# Editing a minibinder against a KEOPS complex subunit

The target was a KEOPS complex subunit from a Desulfurococcaceae archaeon.

Target sequence: MSSLKIEIKIRLRSDDLRLLEAFHKATLPDDTNPPANFTITHEIRGNEAVFTIAYSGPTSPEAVRTAASTSEEILRLYKMLLEAIS

Starting binder sequence: VDFKLRVRSPTGKFHIVVDFSISDDGNDEDSDEVREEAWELAWRLYHRIKPPDDDDESPFQVEFEID

Modelled complex:
């Protein structure tokens, strides 16, 4: 039985702190209910929002698809917020 | 198999950097599918955040590396 590790780190930098706070609030629900074997964290460091998706468990193509879907949603949210604020 | 996707603005209001690493040590069908999905993920994220192809004055720097 093989094992799989996934780590995706998305760093979004902006001088507009309203954007960073909106992004942080929009991603908060993901922290409270991660899928099995996933760790999802996000934080704001100065002018950067850092979102981390990590998986450690048995080999699972579904886990890769979940990580992909989550990361795409994060980038989609970021673009939507940029349009709303600017 | 490790993938690194870095797209960043050297200046300006936006700076997007995506680092990801996918490691699987198996040789079965599921491990082969994981590697294919990882390639597709890397490619989709790259195209989502890179500047348009016809913008040759873009301030963005794009770095895409797959091992």
């Amino acid at each position: 039985m093989s094992s799989l590790k996934i780590e995706i780190k998305i760093r979004l930098r902006s001088d507009d702190l309203r954007l960073l706070e909106a992004f942080h609030k929009a991603t908060l629900p993901d922290d409270t209910n991660p899928p099995a074997n996933f760790t999802i964290t996000h934080e704001i460091r100065g002018n950067e929002a850092v979102f981390t998706i990590a998986y450690s468990g048995p080999t699972s193509p579904e886990a890769v698809r979940t990580a992909a879907s989550t990361s795409e949603e994060i980038l989609r949210l970021y673009k939507m917020l940029l349009e709303a604020i600017s | 198999v490790d993938f690194k996707l870095r797209v960043r603005s050297p200046t300006g209001k936006f700076h997007i950097v995506v680092d990801f690493s996918i490691s699987d040590d198996g040789n079965d069908e599921d491990s082969d599918e994981v590697r294919e999905e990882a390639w597709e993920l890397a490619w989709r994220l790259y195209h989502r955040i890179k500047p348009p192809d016809d913008d040759d004055e873009s301030p963005f720097q794009v770095e895409f590396e797959i091992d």

All structures were predicted, and each effect was judged from the computed interface, with nothing measured experimentally.

## Mutant 1: F14L, I16F, V18R

F14L, I16F and V18R, in the binder's second strand, were predicted to impair binding severely relative to the starting design, the first reference. The original residues had covered hydrophobic target side chains: F14 met L82, I16 met L12 and Y78, and V18 met I10. The mutant could not be placed reliably. Added bulk or charge may have suited this surface poorly.

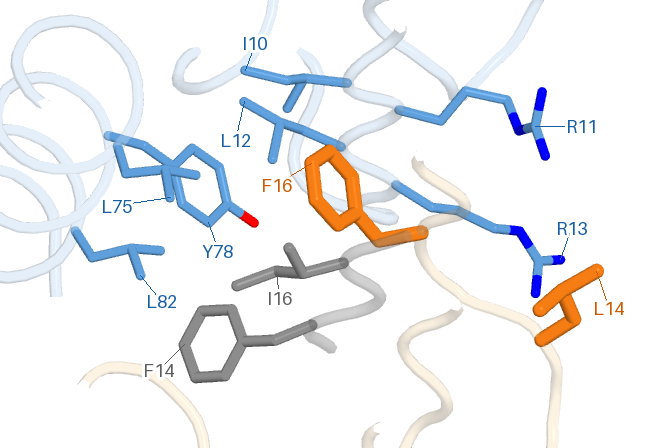
F14L and I16F overlaid on the earlier pose near target L12, Y78 and L82, with old side chains gray, new ones orange and target residues blue. The close-ups each come from a single predicted structure, whose polar contacts are dashed; only those that persist from model to model count as bonds in the text.

## Mutant 2: E37D, A38D, R48L

Predicted affinity fell sharply with the helix edits E37D, A38D and R48L. Binder E37 and R48 had formed salt bridges with target R65 and E72, respectively, while A38 grazed target V64. No dependable pose emerged, so disrupted charge pairing and an acid beside valine were only possible explanations.

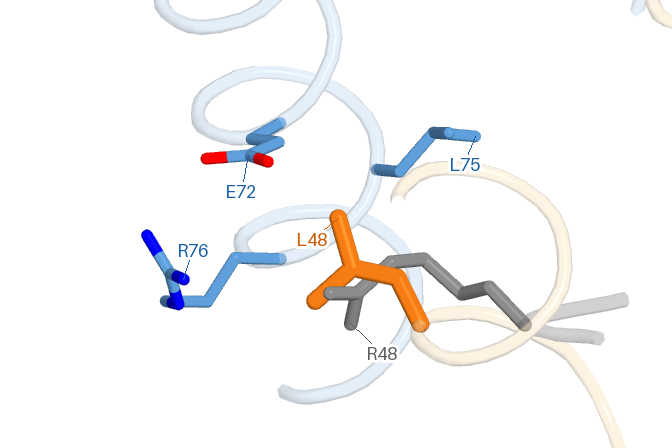
R48L with target E72, L75 and R76.

## Mutant 3: F14Q, V17Q, E33M, I49L

Together, F14Q, V17Q, E33M and I49L were predicted to be neutral, and the reference stayed. Binder Q14 still reached target L82 and added L19, Q17 kept the backbone hydrogen bond to target R11, and L49 remained against target L75. Binder M33 stayed on target P61 without the salt bridge to R65, suggesting that this bridge was dispensable.

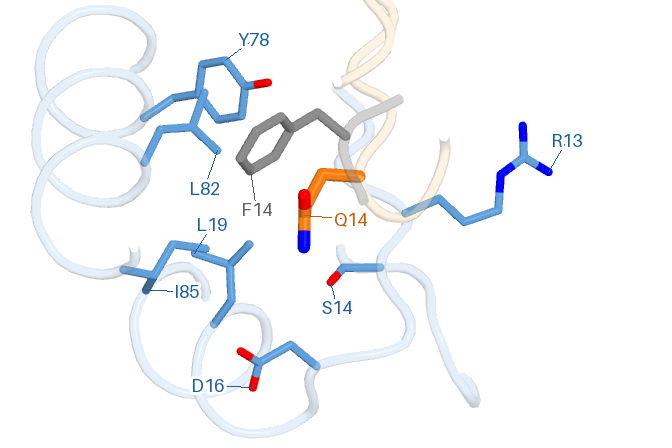
F14Q near target L19, Y78 and L82.

## Mutant 4: K13L, I22E, L41F

The mutant carrying K13L, I22E and L41F ranked lower. In the helix, the larger F41 reached target I8 and S71 as well as A68. Strand position 22 exchanged hydrophobic contact with target I6 for a hydrogen bond to T59. The strand pairing also slid by two residues, so that binder L13 replaced H15 opposite the backbone of target R13. No single edit could be blamed.

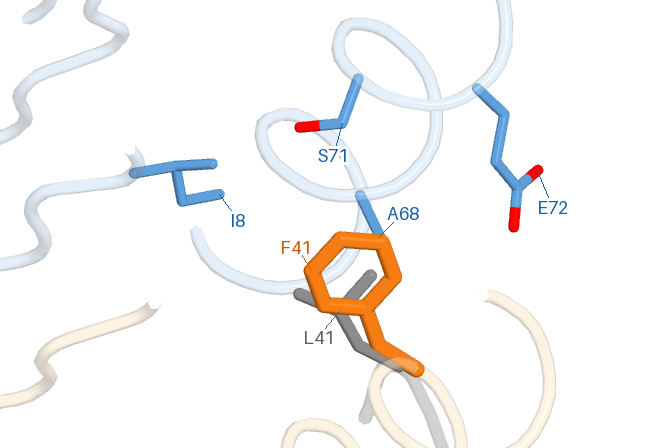
L41F among target I8, A68, S71 and E72.

## Mutant 5: H15E, V17T, P52I

H15E, V17T and P52I were predicted to improve binding, and this mutant became the reference. Binder E15 kept the backbone bond to target R13 and added a salt bridge to it. T17 preserved backbone pairing with target R11, though side-chain packing was lost. At the helix end, I52 leaned on target K79, where proline had made no lasting contact. The new charge pair, the new packing or both probably helped.

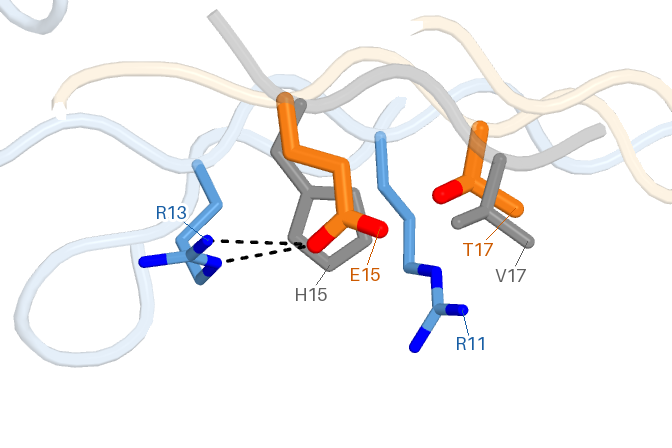
H15E and V17T opposite target R11 and R13.

## Mutant 6: V18G, I22M, S31R, A38G

With V18G, I22M, S31R and A38G, the binder underperformed in silico. Glycine at strand position 18 gave up contact with target I10 and L75, and position 22 moved from target I6 to L4 as the pairing slid. Helix positions 31 and 38 had little contact before or after. The glycines may also have loosened the strand and helix.

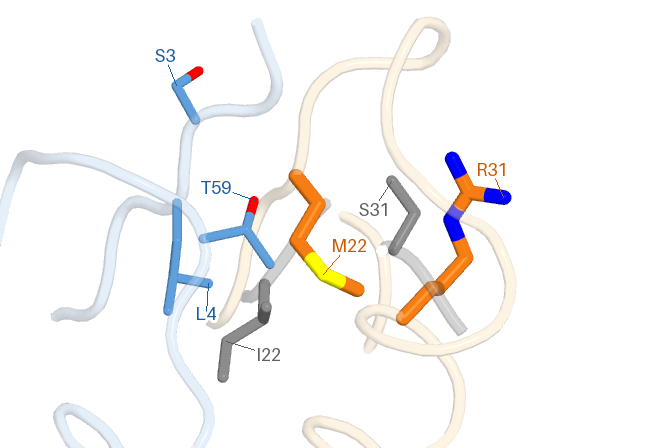
I22M and S31R with target S3, L4 and T59, the old binder overlaid on the new pose.

## Mutant 7: D19L, S23D

D19L and S23D were predicted to be deleterious. Binder D19 had formed a salt bridge with target R11, which leucine could not replace. The strand slid again, moving the backbone partner of position 19 from target K9 to E7, and that of loop position 23 from target K5 to S3. Losing the bridge may have contributed.

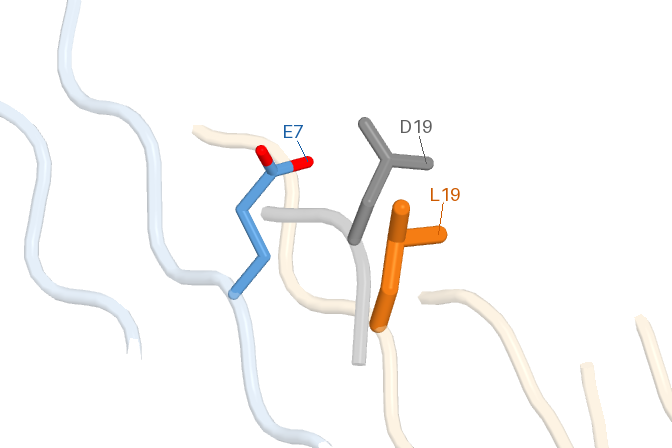
D19L beside target E7, with the old binder superimposed on the new pose.

## Mutant 8: F14V, G26A, D30E, R44K

Predicted affinity rose with F14V, G26A, D30E and R44K, and all were carried forward. Strand position 14 moved from target L82 to L12, while helix position 30 traded contact with target P61 for a hydrogen bond to S2. Binder K44 touched target E72 without arginine's salt bridge, and loop position 26 remained peripheral.

The strand slid here too, pairing binder K13 with target R13 and binder E15 with target R11. Similar shifts had accompanied lower-ranked mutants, so the new register alone did not explain the gain.

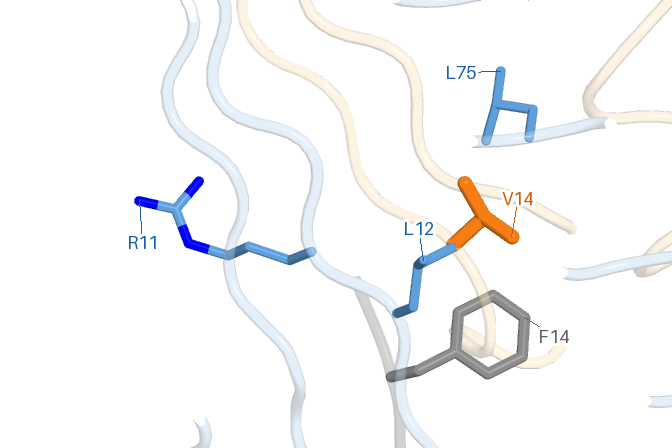
F14V near target R11, L12 and L75, with the old binder overlaid on the new pose.

## Mutant 9: S21Q, I22K, R48M

The combination of S21Q, I22K and R48M ranked far lower than the new reference. Binder M48 still lay against target E72 and L75 but could not form the salt bridge to E72. In the strand, Q21 kept its backbone bond to target K5, and K22 settled against target T59. The lost bridge was a plausible cause, as was the added charge at position 22.

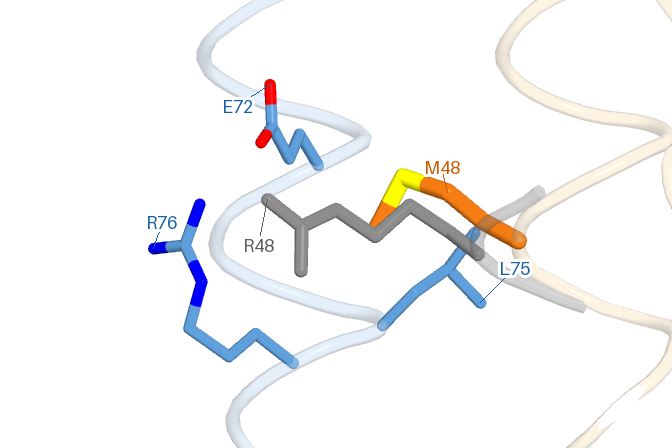
R48M facing target E72, L75 and R76.

## Mutant 10: K13E, D19G, I22S, R48Q

K13E, D19G, I22S and R48Q were predicted to be strongly deleterious. Binder E13 and G19 retained backbone bonds to target R13 and E7, and position 22 stayed marginal. Q48 kept contact with target L75 and gained a backbone hydrogen bond to K79, but the E72 salt bridge disappeared again. That loss, or a more flexible strand, may have mattered.

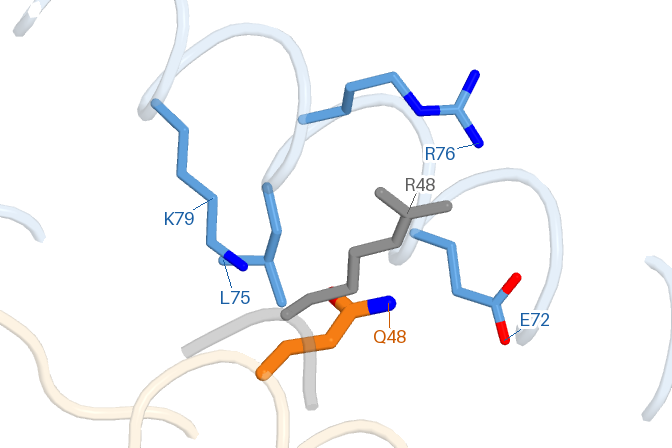
R48Q with target E72, L75 and K79.

## Mutant 11: I16V, E30L, E33D, L41A

Predicted affinity fell with I16V, E30L, E33D and L41A. Strand position 16 left target I10 and L75 for Y78, and the small A41 scarcely reached target A68. Binder L30 lost the hydrogen bond to target S2, while D33 stayed on target P61. The strand slipped back to its original register. Smaller hydrophobic side chains may have left the interface underfilled.

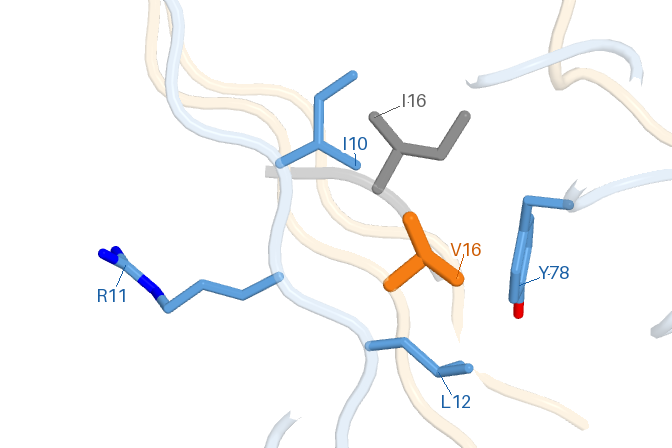
I16V near target I10, L12 and Y78, with the old binder superimposed on the new pose.

## Mutant 12: V18G, K44R

V18G with K44R ranked about level with the reference and was not adopted. Binder G18 lost most of valine's contact with target I8, whereas R44 added a salt bridge to target E72 and a hydrogen bond to S69. A gain on the helix may have offset a loss on the strand, or neither mattered much.

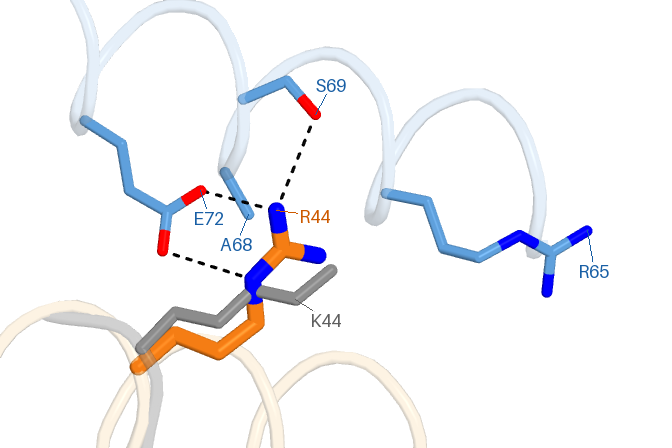
K44R alongside target A68, S69 and E72.

## Mutant 13: V14Y, E15D, D19K, E37Q

V14Y, E15D, D19K and E37Q were predicted to impair binding. Binder Y14 reached target Y78 as well as L12, and D15 and K19 maintained the strand pairing. In the helix, neutral Q37 stayed against target V64 and R65 but lost the R65 salt bridge and contact with P61, which may have outweighed the tyrosine's extra packing.

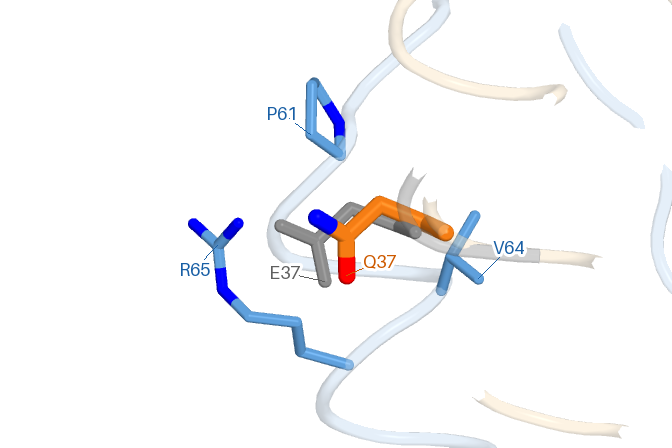
E37Q next to target P61, V64 and R65.

## Mutant 14: V1M, T11K

With V1M and T11K, the binder outperformed the reference in silico and replaced it. Neither position 1, in the first strand, nor position 11, in the following loop, held a persistent contact with the target before or after. The contacts did not explain the gain.

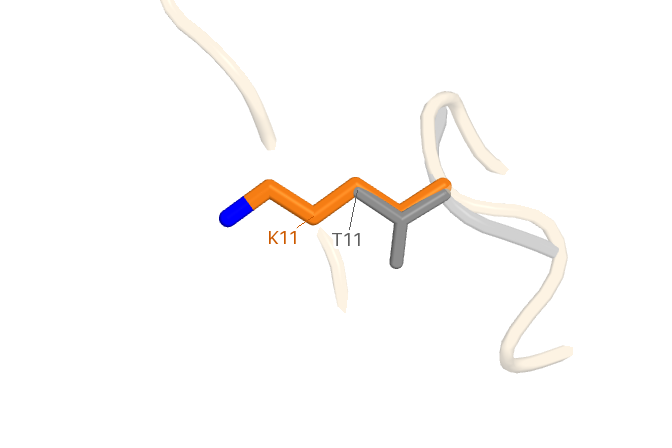
T11K, with no target residue near enough to be drawn.

## Mutant 15: G12H, K44R, S58L

Predicted affinity fell steeply with G12H, K44R and S58L. Binder loop residue G12 had made a backbone hydrogen bond to target R13, whereas H12 rested on target L82. R44 again bonded to target S69 and E72, and L58 stayed off the interface. Since K44R had appeared in a neutral mutant, suspicion fell mainly on G12H, perhaps because the loop needed glycine's backbone freedom.

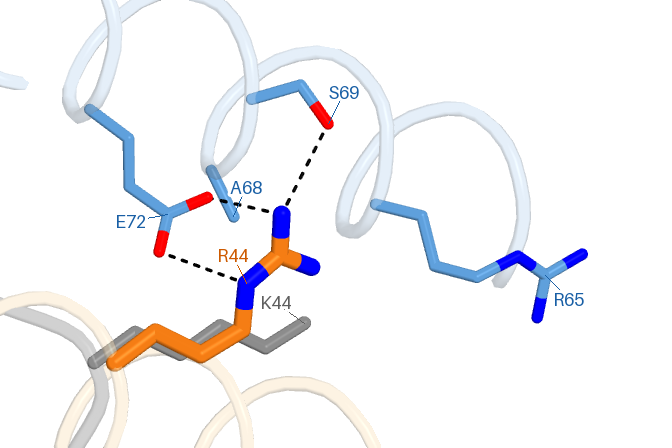
K44R near target R65, S69 and E72.

## Mutant 16: G12H, K13V, S21E

The mutant with G12H, K13V and S21E ranked far lower. Binder H12 again gave up the bond to target R13, this time lying against L19 and L82. V13 and E21 kept their backbone bonds to target R13 and K5. The repeat strengthened the case for glycine at position 12 without isolating it.

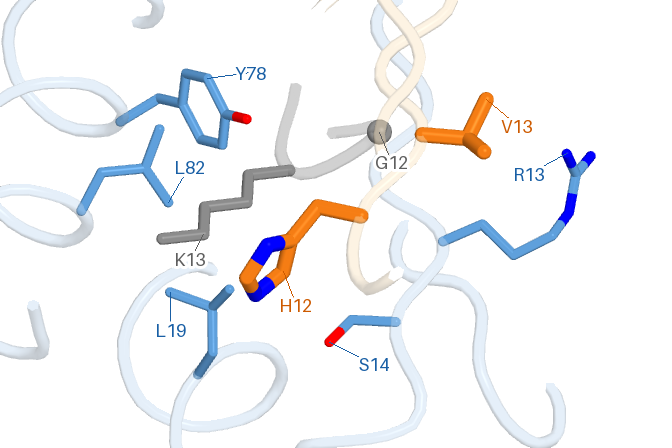
G12H and K13V near target R13, L19 and L82, with the old binder overlaid on the new pose.

## Mutant 17: K13E, D19E, D25E

K13E, D19E and D25E were predicted to impair binding greatly. Binder E13 stayed paired with target R13, but neighboring G12 lost its bond to that residue. E19, like the aspartate before it, sat near the like-charged target E7, and loop residue E25 touched target M1 as well as S2. A disturbed loop around position 13 was possible, but these modest changes poorly explained so large a drop.

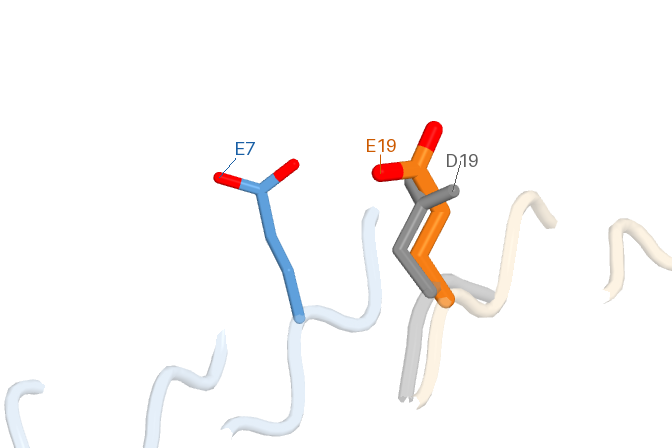
D19E opposite target E7.

## Mutant 18: I22K, R48Y

The pair I22K and R48Y underperformed by a wide margin in silico. Binder Y48 covered target E72 and L75 and hydrogen-bonded to R76, but lacked the E72 salt bridge. As in mutant 9, K22 met target T59 and binder E30 lost its bond to target S2. Either edit could have been responsible.

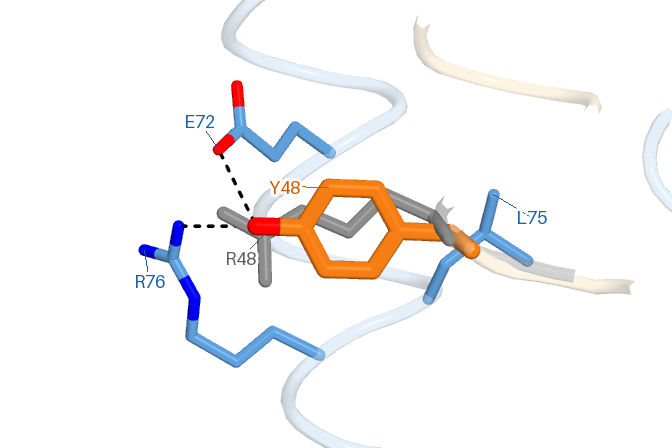
R48Y against target E72, L75 and R76.

## The final design and what the target favored

Mutant 14 was the best overall, ranking far higher than the start with a confidently predicted interface. It carried V1M, T11K, F14V, H15E, V17T, G26A, D30E, R44K and P52I.

Final binder sequence: MDFKLRVRSPKGKVEITVDFSISDDANDEESDEVREEAWELAWKLYHRIKPIDDDDESPFQVEFEID

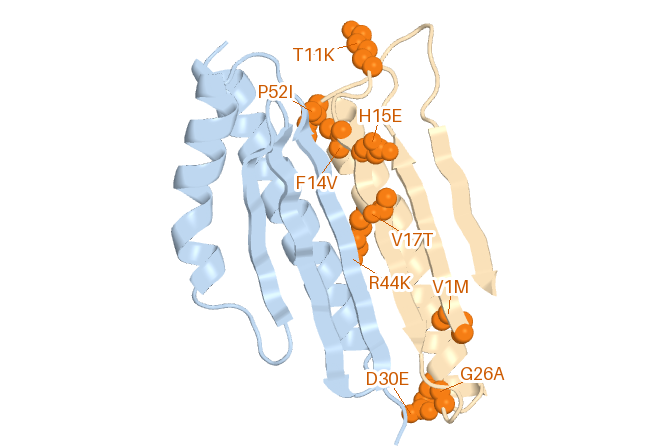
The final complex, with the target pale blue, the binder pale orange and side chains that differ from the start as orange spheres.

The predictions favored a binder strand whose odd-numbered residues from 13 to 23 paired with the target backbone from R13 to S3. Between them, hydrophobic V14, I16, V18 and F20 covered target L12, I10, I8 and I6, while acidic E15 complemented target R13.

On the binder helix, they favored an acid at 37 for target R65, leucine at 41 over target A68, and arginine at 48, which supplied both charge for target E72 and packing for L75. Isoleucine at 52 extended the interface to target L75, Y78 and K79.

The predictions argued against replacing binder G12 with histidine, removing the charge at 13, 37 or 48, making position 22 polar, or resizing I16 and L41. Every mutant combined edits, so these single-position preferences remained inferences.